Designing a minibinder against a Rhizobium Rap1a/Tai family immunity protein

The surface covered by this binder was a largely helical patch, rich in aromatic side chains and glycines, on a Rap1a/Tai family immunity protein from Rhizobium. Every structure here was predicted, and every binding outcome was inferred from those structures without any measurement.

Target sequence: MKWLGLLVLTSLFPATACAFTGAELIQADKSFATGYVFGVVEYQTGVLDNDDPDFMKVRNCVINARMTAGTFYDVSVQYFRTHPKALTEPAFGGIIKAMKDMCQ

Starting binder, 76 residues: MKKFEKEVKGMSPEELRKFFKENLDEILEEIKKELEKRLGKKKVSKEEVIEALVFILGFDLLGNKNIEEAIEFFLA

Folding the sequences together gives this model.
Amino acid sequence: MKWLGLLVLTSLFPATACAFTGAELIQADKSFATGYVFGVVEYQTGVLDNDDPDFMKVRNCVINARMTAGTFYDVSVQYFRTHPKALTEPAFGGIIKAMKDMCQ
Amino acid sequence: MKKFEKEVKGMSPEELRKFFKENLDEILEEIKKELEKRLGKKKVSKEEVIEALVFILGFDLLGNKNIEEAIEFFLA
């Protein structure tokens, strides 16, 4: 039994307000982080109905580039490494910022 | 949740995106119920439900079709 596992579970609960930070994303196992990043992009640009022109632009950009989940991960990690403030914020928001930055 | 696992079984990525889009409210409610069950009576925020959905969606699109496994990763 490892008390470190308890600390991780506690930080994912509502009492901590956020399940996943940018720092946690870049420290996580790559396979799991890739799944999360892919899910964020597909949810925001594919599943949600978006009225926001910025998200429509991101959707078209990533579709036209025929990006893979691995590329979404690499772009997100690069963004976090060059924008340290994003490390302390929710990973979801940072991933979206990374996609917007790439797609302008 | 087990009923959604059966429905998503064998779906292509395109079918999965459509299923999640068309059934989003129902899927979110089912995820909320599952999280409340696993966490005991603790209230589950909308943000937590969306985070779990994001994990499930990403794993399903990458070919991981076990929603229980995705929830376990989220809770770890």

The binder's third helix lay against target Phe32, Tyr36, Phe38 and Tyr43. Its second helix reached target Glu42, Val47 and Asp49, and its fourth met target Phe32. Each variant was made by mutating the best design so far.

With L28K, L61M and F73I together, predicted binding improved over the starting design. On the binder's third helix, Met61 rested against target Phe38 and Glu42 as the leucine had, but with an unbranched, more flexible chain. Binder position 28, previously clear of the target, now grazed its Tyr43, while the smaller side chain at binder position 73 drew back from target Phe32. The binder also shifted, bringing its Arg17 onto target Gly46 and its Leu24 onto target Tyr43. No single mutation could be credited, and all three were carried forward.

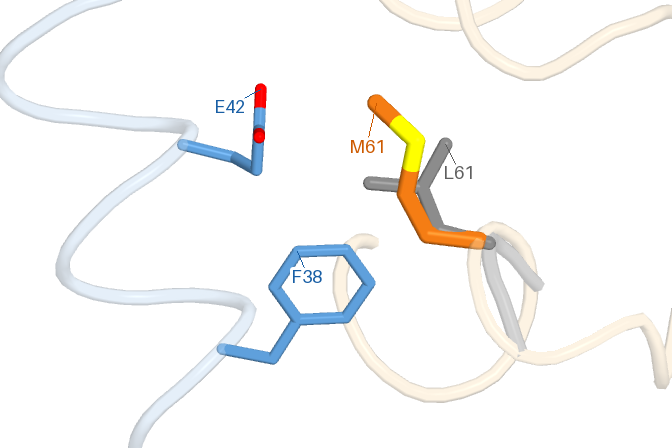
L61M beside target Phe38 and Glu42, with the old side chain in gray, the new one in orange and target residues in blue. The close-ups each come from a single predicted structure, whose polar contacts are dashed; the text counts only contacts that most of the models share.

Following K21V, the target was predicted to be bound less well than by the best design so far. Lys21, on the binder's second helix, had leaned on target Val47 and formed a salt bridge with target Asp49. Valine kept only the nonpolar contact, and binder Leu24 came off target Tyr43. Losing the charge pair plausibly contributed, and the lysine stayed.

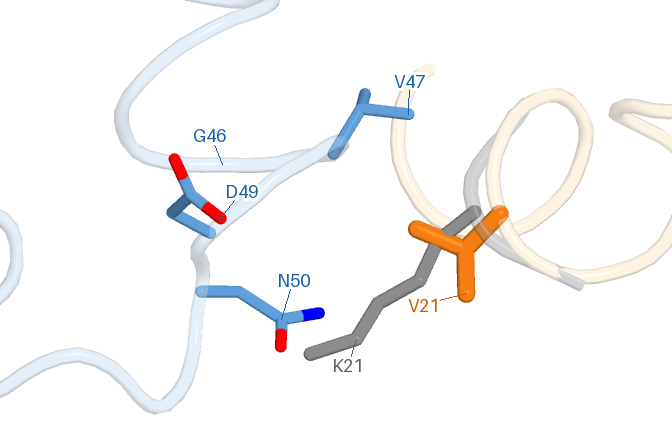
K21V with target Gly46, Val47, Asp49 and Asn50.

Versus the best design so far, E51D bound better in the prediction. Glu51, on the binder's third helix, had touched target Ala19 and both packed against and hydrogen-bonded to target Tyr36. Aspartate gave up the alanine, kept its hold on the tyrosine and added a hydrogen bond to the backbone of target Phe20. Binder Ile50 also settled against target Phe92. The shorter chain probably placed the carboxylate better for accepting a backbone hydrogen bond. E51D was kept.

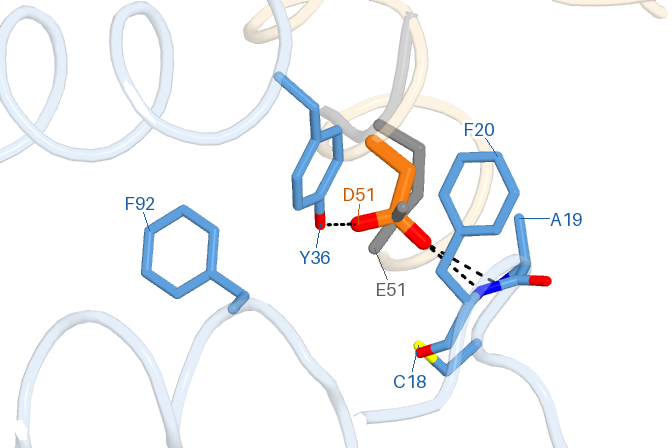
E51D among target Cys18, Ala19, Phe20, Tyr36 and Phe92.

As a result of F20W, M61R and F74L, much predicted affinity was lost. Binder Trp20 still met target Val47, and binder Leu74 still met target Phe32. Arg61 retained the methionine's contacts and added a salt bridge to target Glu42, although binder Phe55 left target Gly35. These changes did not readily explain so large a drop, but a new salt bridge was evidently no guarantee of a gain. The variant was discarded.

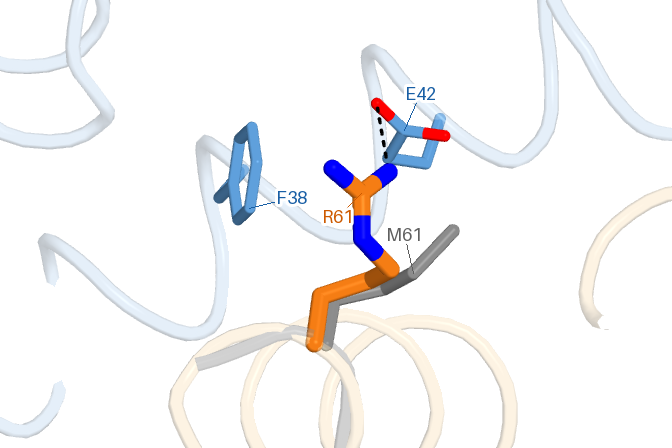
M61R next to target Phe38 and Glu42.

With K6E, R38K and N64G, modelled binding suffered. These positions, in the binder's first helix, second helix and a loop respectively, had no lasting contact with the target before or after. Binder Phe55 again lost target Gly35, but the contacts offered no direct explanation. The set was not adopted.

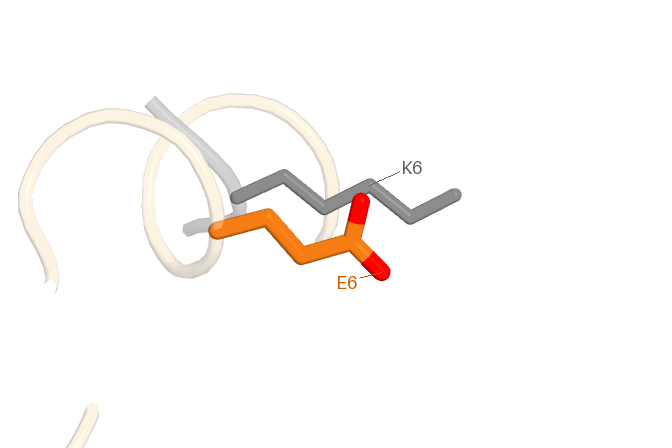
K6E, with no target residue near enough to draw.

Following K32R, the target was expected to be bound about as well as before. This exchanged one positive side chain for another on the binder's second helix, where neither engaged the target. Lysine remained in place.

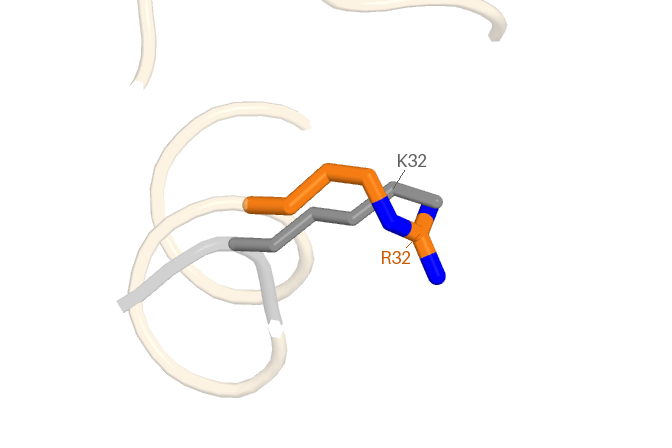
K32R, with no target residue within drawing range.

Compared with the best design so far, the variant carrying S45N, E48F and V54K was predicted to bind far worse. Val54, on the binder's third helix, had nestled among target Tyr36, Gly39, Val40, Tyr43 and Phe92. Lysine reached only Val40 and Tyr43 of these, and binder Ile50 lost target Phe92. Near target Ala17, binder Asn45 turned a glancing contact into a backbone hydrogen bond, while Phe48 stayed as marginal as the glutamate it replaced. A long, charged chain in a nonpolar hollow was the likeliest cause, though it was not tested alone. None of the mutations was kept.

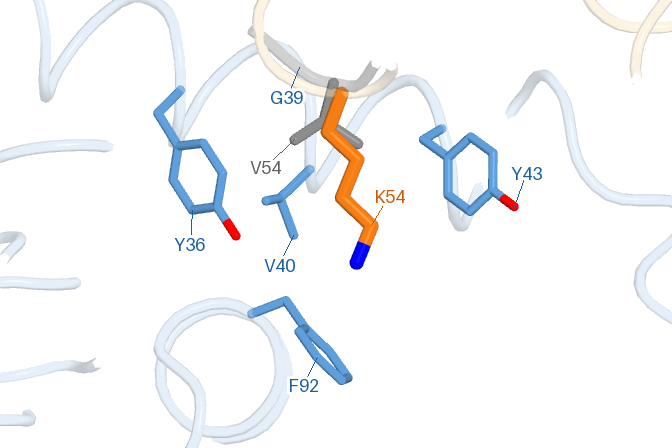
V54K among target Tyr36, Gly39, Val40, Tyr43 and Phe92.

As a result of F20I, S45L and L62I, computed affinity fell sharply. Binder Ile20 and Ile62 kept their predecessors' partners, target Val47 and Phe38 respectively, and binder loop position 45 brushed target Cys18 instead of Ala17. Elsewhere, binder Leu24 lost target Tyr43 and binder Phe55 lost target Gly35. Isoleucine branches close to the backbone and may have fitted these helical sites less well, but the blame could not be divided. The design stayed unchanged.

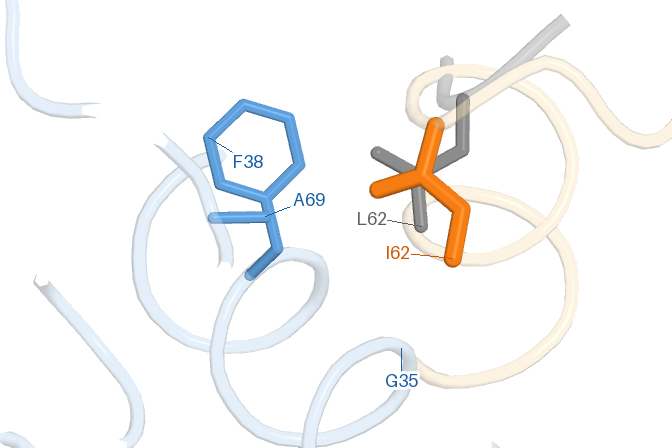
L62I with target Gly35, Phe38 and Ala69.

With E47D, G58M and F74L, predicted binding suffered badly. Gly58, on the binder's third helix, had lain just within reach of target Gly35, Phe38 and Gly39. Methionine pressed against target Phe32, Gly35 and Tyr36, and the binder moved. Its position 47, previously free, met target Pro90 and Phe92, while its position 74 left target Phe32. Binder Lys21 lost its salt bridge and approached the like charge of target Arg59. A side chain wedged between closely set helices could account for this rearrangement, although the other mutations might have contributed. All were dropped.

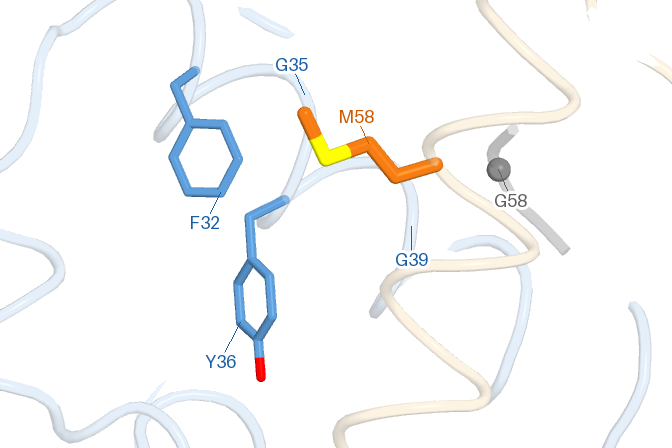
G58M near target Phe32, Gly35, Tyr36 and Gly39, with the old binder laid onto the new pose.

Following V54P, F55I and G58S, the target was predicted to be held far more weakly. In the binder's third helix, Pro54 lost target Tyr43, and Ile55 kept target Phe32 but no longer reached Gly35 or Tyr36. Binder Ser58 hydrogen-bonded to the backbone of target Gly35, whereas binder Asp51 lost its bond to target Phe20. Proline tends to disturb helices, isoleucine covers less surface than phenylalanine, and serine needs more room than glycine, so any of them might have hurt. The variant was set aside.

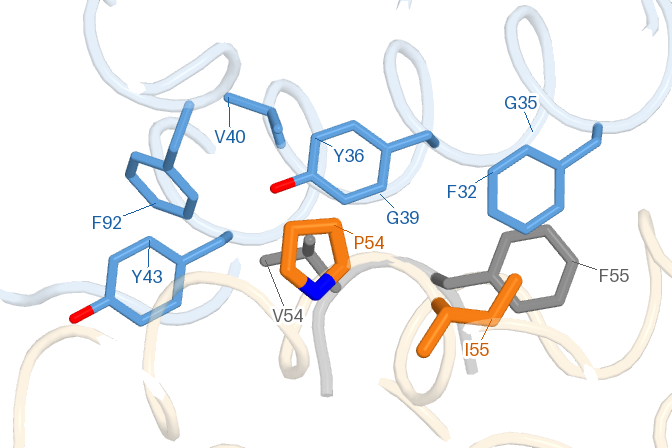
V54P and F55I facing target Phe32, Gly35, Tyr36, Gly39, Val40, Tyr43 and Phe92.

Versus the best design so far, L39K with D60L bound better in the model. Neither site, on the binder's second and third helices respectively, touched the target consistently in either form, so the contacts did not explain the gain. Binder Phe55 lost target Gly35 here too, which suggested that this loss alone had not caused the earlier setbacks. Both mutations were carried forward.

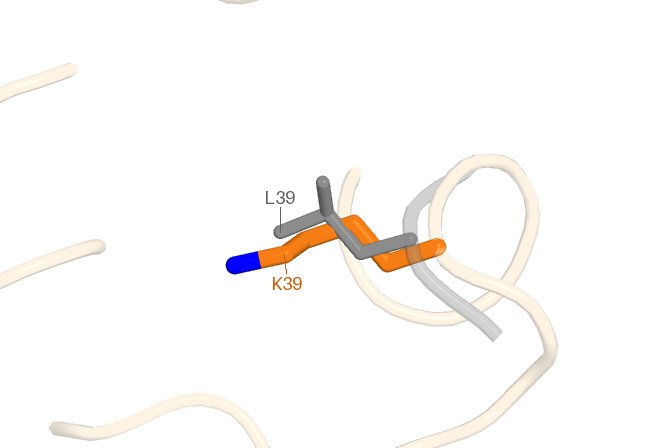
L39K, with no target residue close enough to show.

As a result of K6E, E47L and N64G, predicted affinity was gained. On the binder's third helix, Glu47 had by now come to rest on target Ala19, and leucine offered that methyl group a nonpolar partner. Binder Phe55 regained target Gly35 and binder Leu62 added target Ala69, while binder positions 6 and 64 remained outside the interface. K6E and N64G had earlier appeared in a losing variant, which hinted at E47L as the helpful change, but the background and accompanying mutation differed. All three were kept.

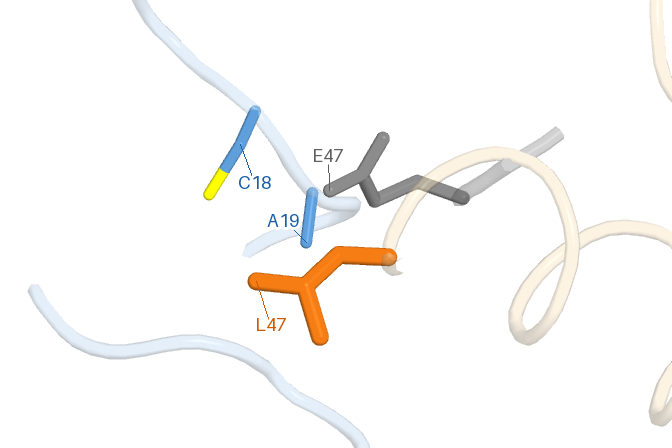
E47L beside target Cys18 and Ala19.

With L47F, I73F and L75Y, modelled binding suffered. Binder Phe47 lay on target Ala19 and binder Phe73 on target Phe32, as leucine and isoleucine did at this stage, and position 75 on the binder's fourth helix stayed out of contact. The larger rings found no new partners, and the contacts left the decline unexplained. The mutations were not retained.

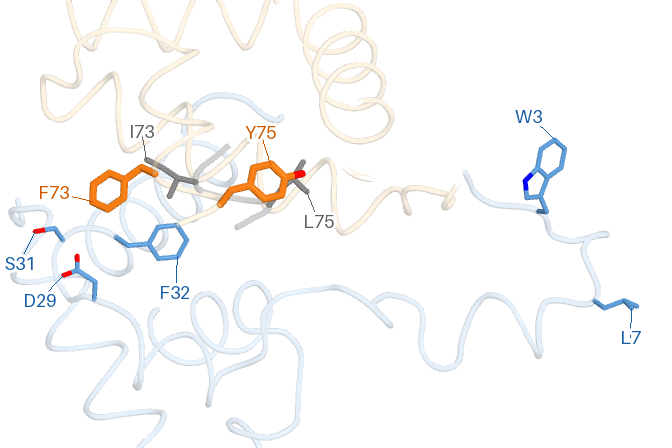
I73F and L75Y with target Trp3, Leu7, Asp29, Ser31 and Phe32.

Following G58N alone, the target was predicted to be bound far worse. The binder could no longer be placed reliably, so no new contacts could be described. Its glycine had faced target Gly35, Phe38 and Gly39, and that gap probably had no room for asparagine, a reading consistent with the methionine and serine variants. Glycine stayed.

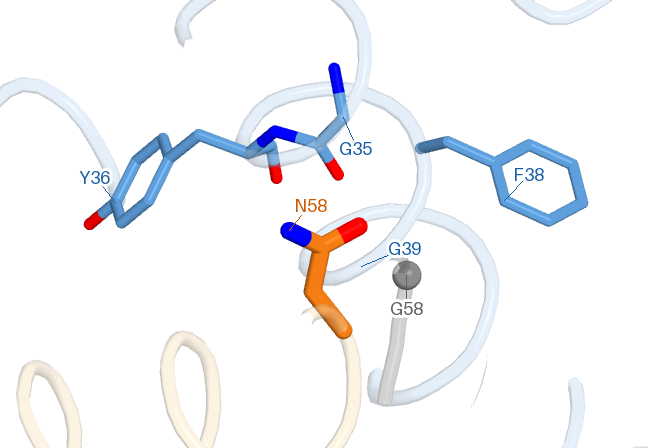
G58N opposite target Gly35, Tyr36, Phe38 and Gly39.

Against the best design so far, the combination of L24F, E48F and L53H was computed to bind far worse. Binder Leu24 had covered target Tyr43 and Val47, binder Leu53 had shared that tyrosine, and binder Glu48 had only skimmed target Cys18. The variant gave no trustworthy arrangement of the complex. Replacing both leucines with rings may have spoiled the fit around target Tyr43, but this remained conjecture. The variant was rejected.

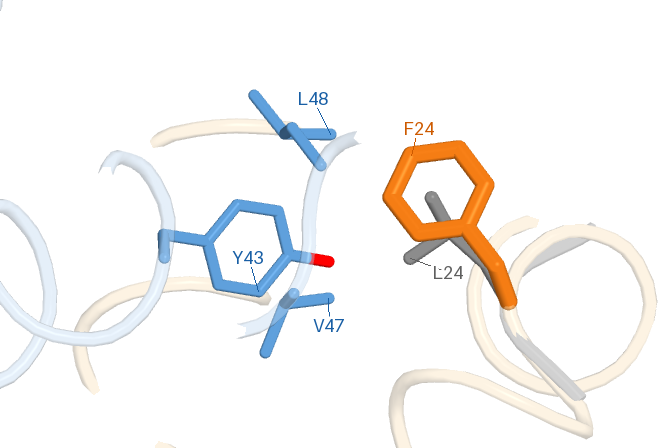
L24F near target Tyr43, Val47 and Leu48.

As a result of R17K and F74Y, predicted affinity was neither clearly gained nor lost. Lys17, on the binder's second helix, preserved the salt bridge to target Glu42 and lay against target Glu42 and Val47 instead of Gly46. Binder Tyr74 met target Phe32 as phenylalanine had. Conserving the charge and the ring apparently sufficed, and neither mutation was adopted.

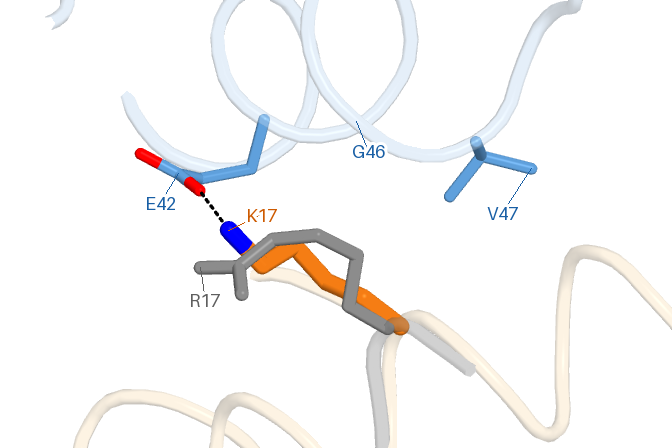
R17K with target Glu42, Gly46 and Val47.

The best design overall carried K6E, L28K, L39K, E47L, E51D, D60L, L61M, N64G and F73I. It was predicted to bind far better than the start, and its interface was modelled with confidence.

Final binder: MKKFEEEVKGMSPEELRKFFKENLDEIKEEIKKELEKRKGKKKVSKLEVIDALVFILGFLMLGGKNIEEAIEIFLA

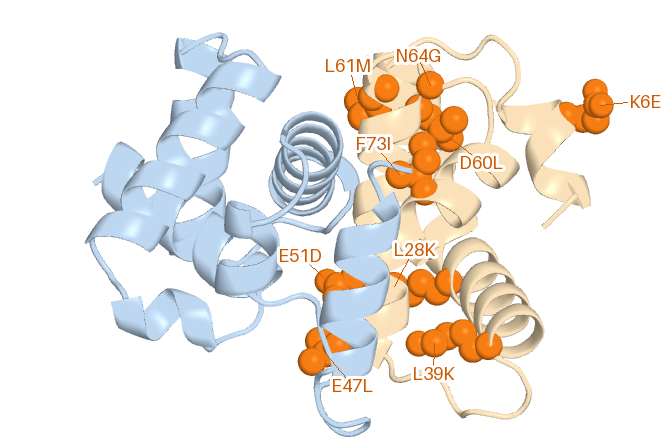
The final complex, with the target in pale blue, the binder in pale orange and side chains that differ from the start as orange spheres.

The predictions favored a binder helix set close against target Gly35 and Gly39, with glycine at binder position 58. Around it, they favored a compact nonpolar Val54 between target Tyr36 and Tyr43, an aromatic Phe55 across target Phe32 and Tyr36, and a short acidic Asp51 bonded to target Tyr36 and the backbone of target Phe20. Nonpolar side chains completed the cover: binder Leu24, Ile50, Leu53 and Leu57 on target Tyr43, binder Met61 and Leu62 on target Phe38, binder Ile73 and Phe74 on target Phe32, binder Phe20 on target Val47, and binder Leu47 on target Ala19. Arginine or lysine at binder position 17 suited target Glu42, and lysine was preferred to valine at binder position 21, although its salt bridge was absent from the final model.

The predictions argued most clearly against adding a side chain at binder position 58. Less certainly, because the mutations came in groups, they disfavored lysine or proline at binder position 54 and rings in place of binder Leu24 and Leu53.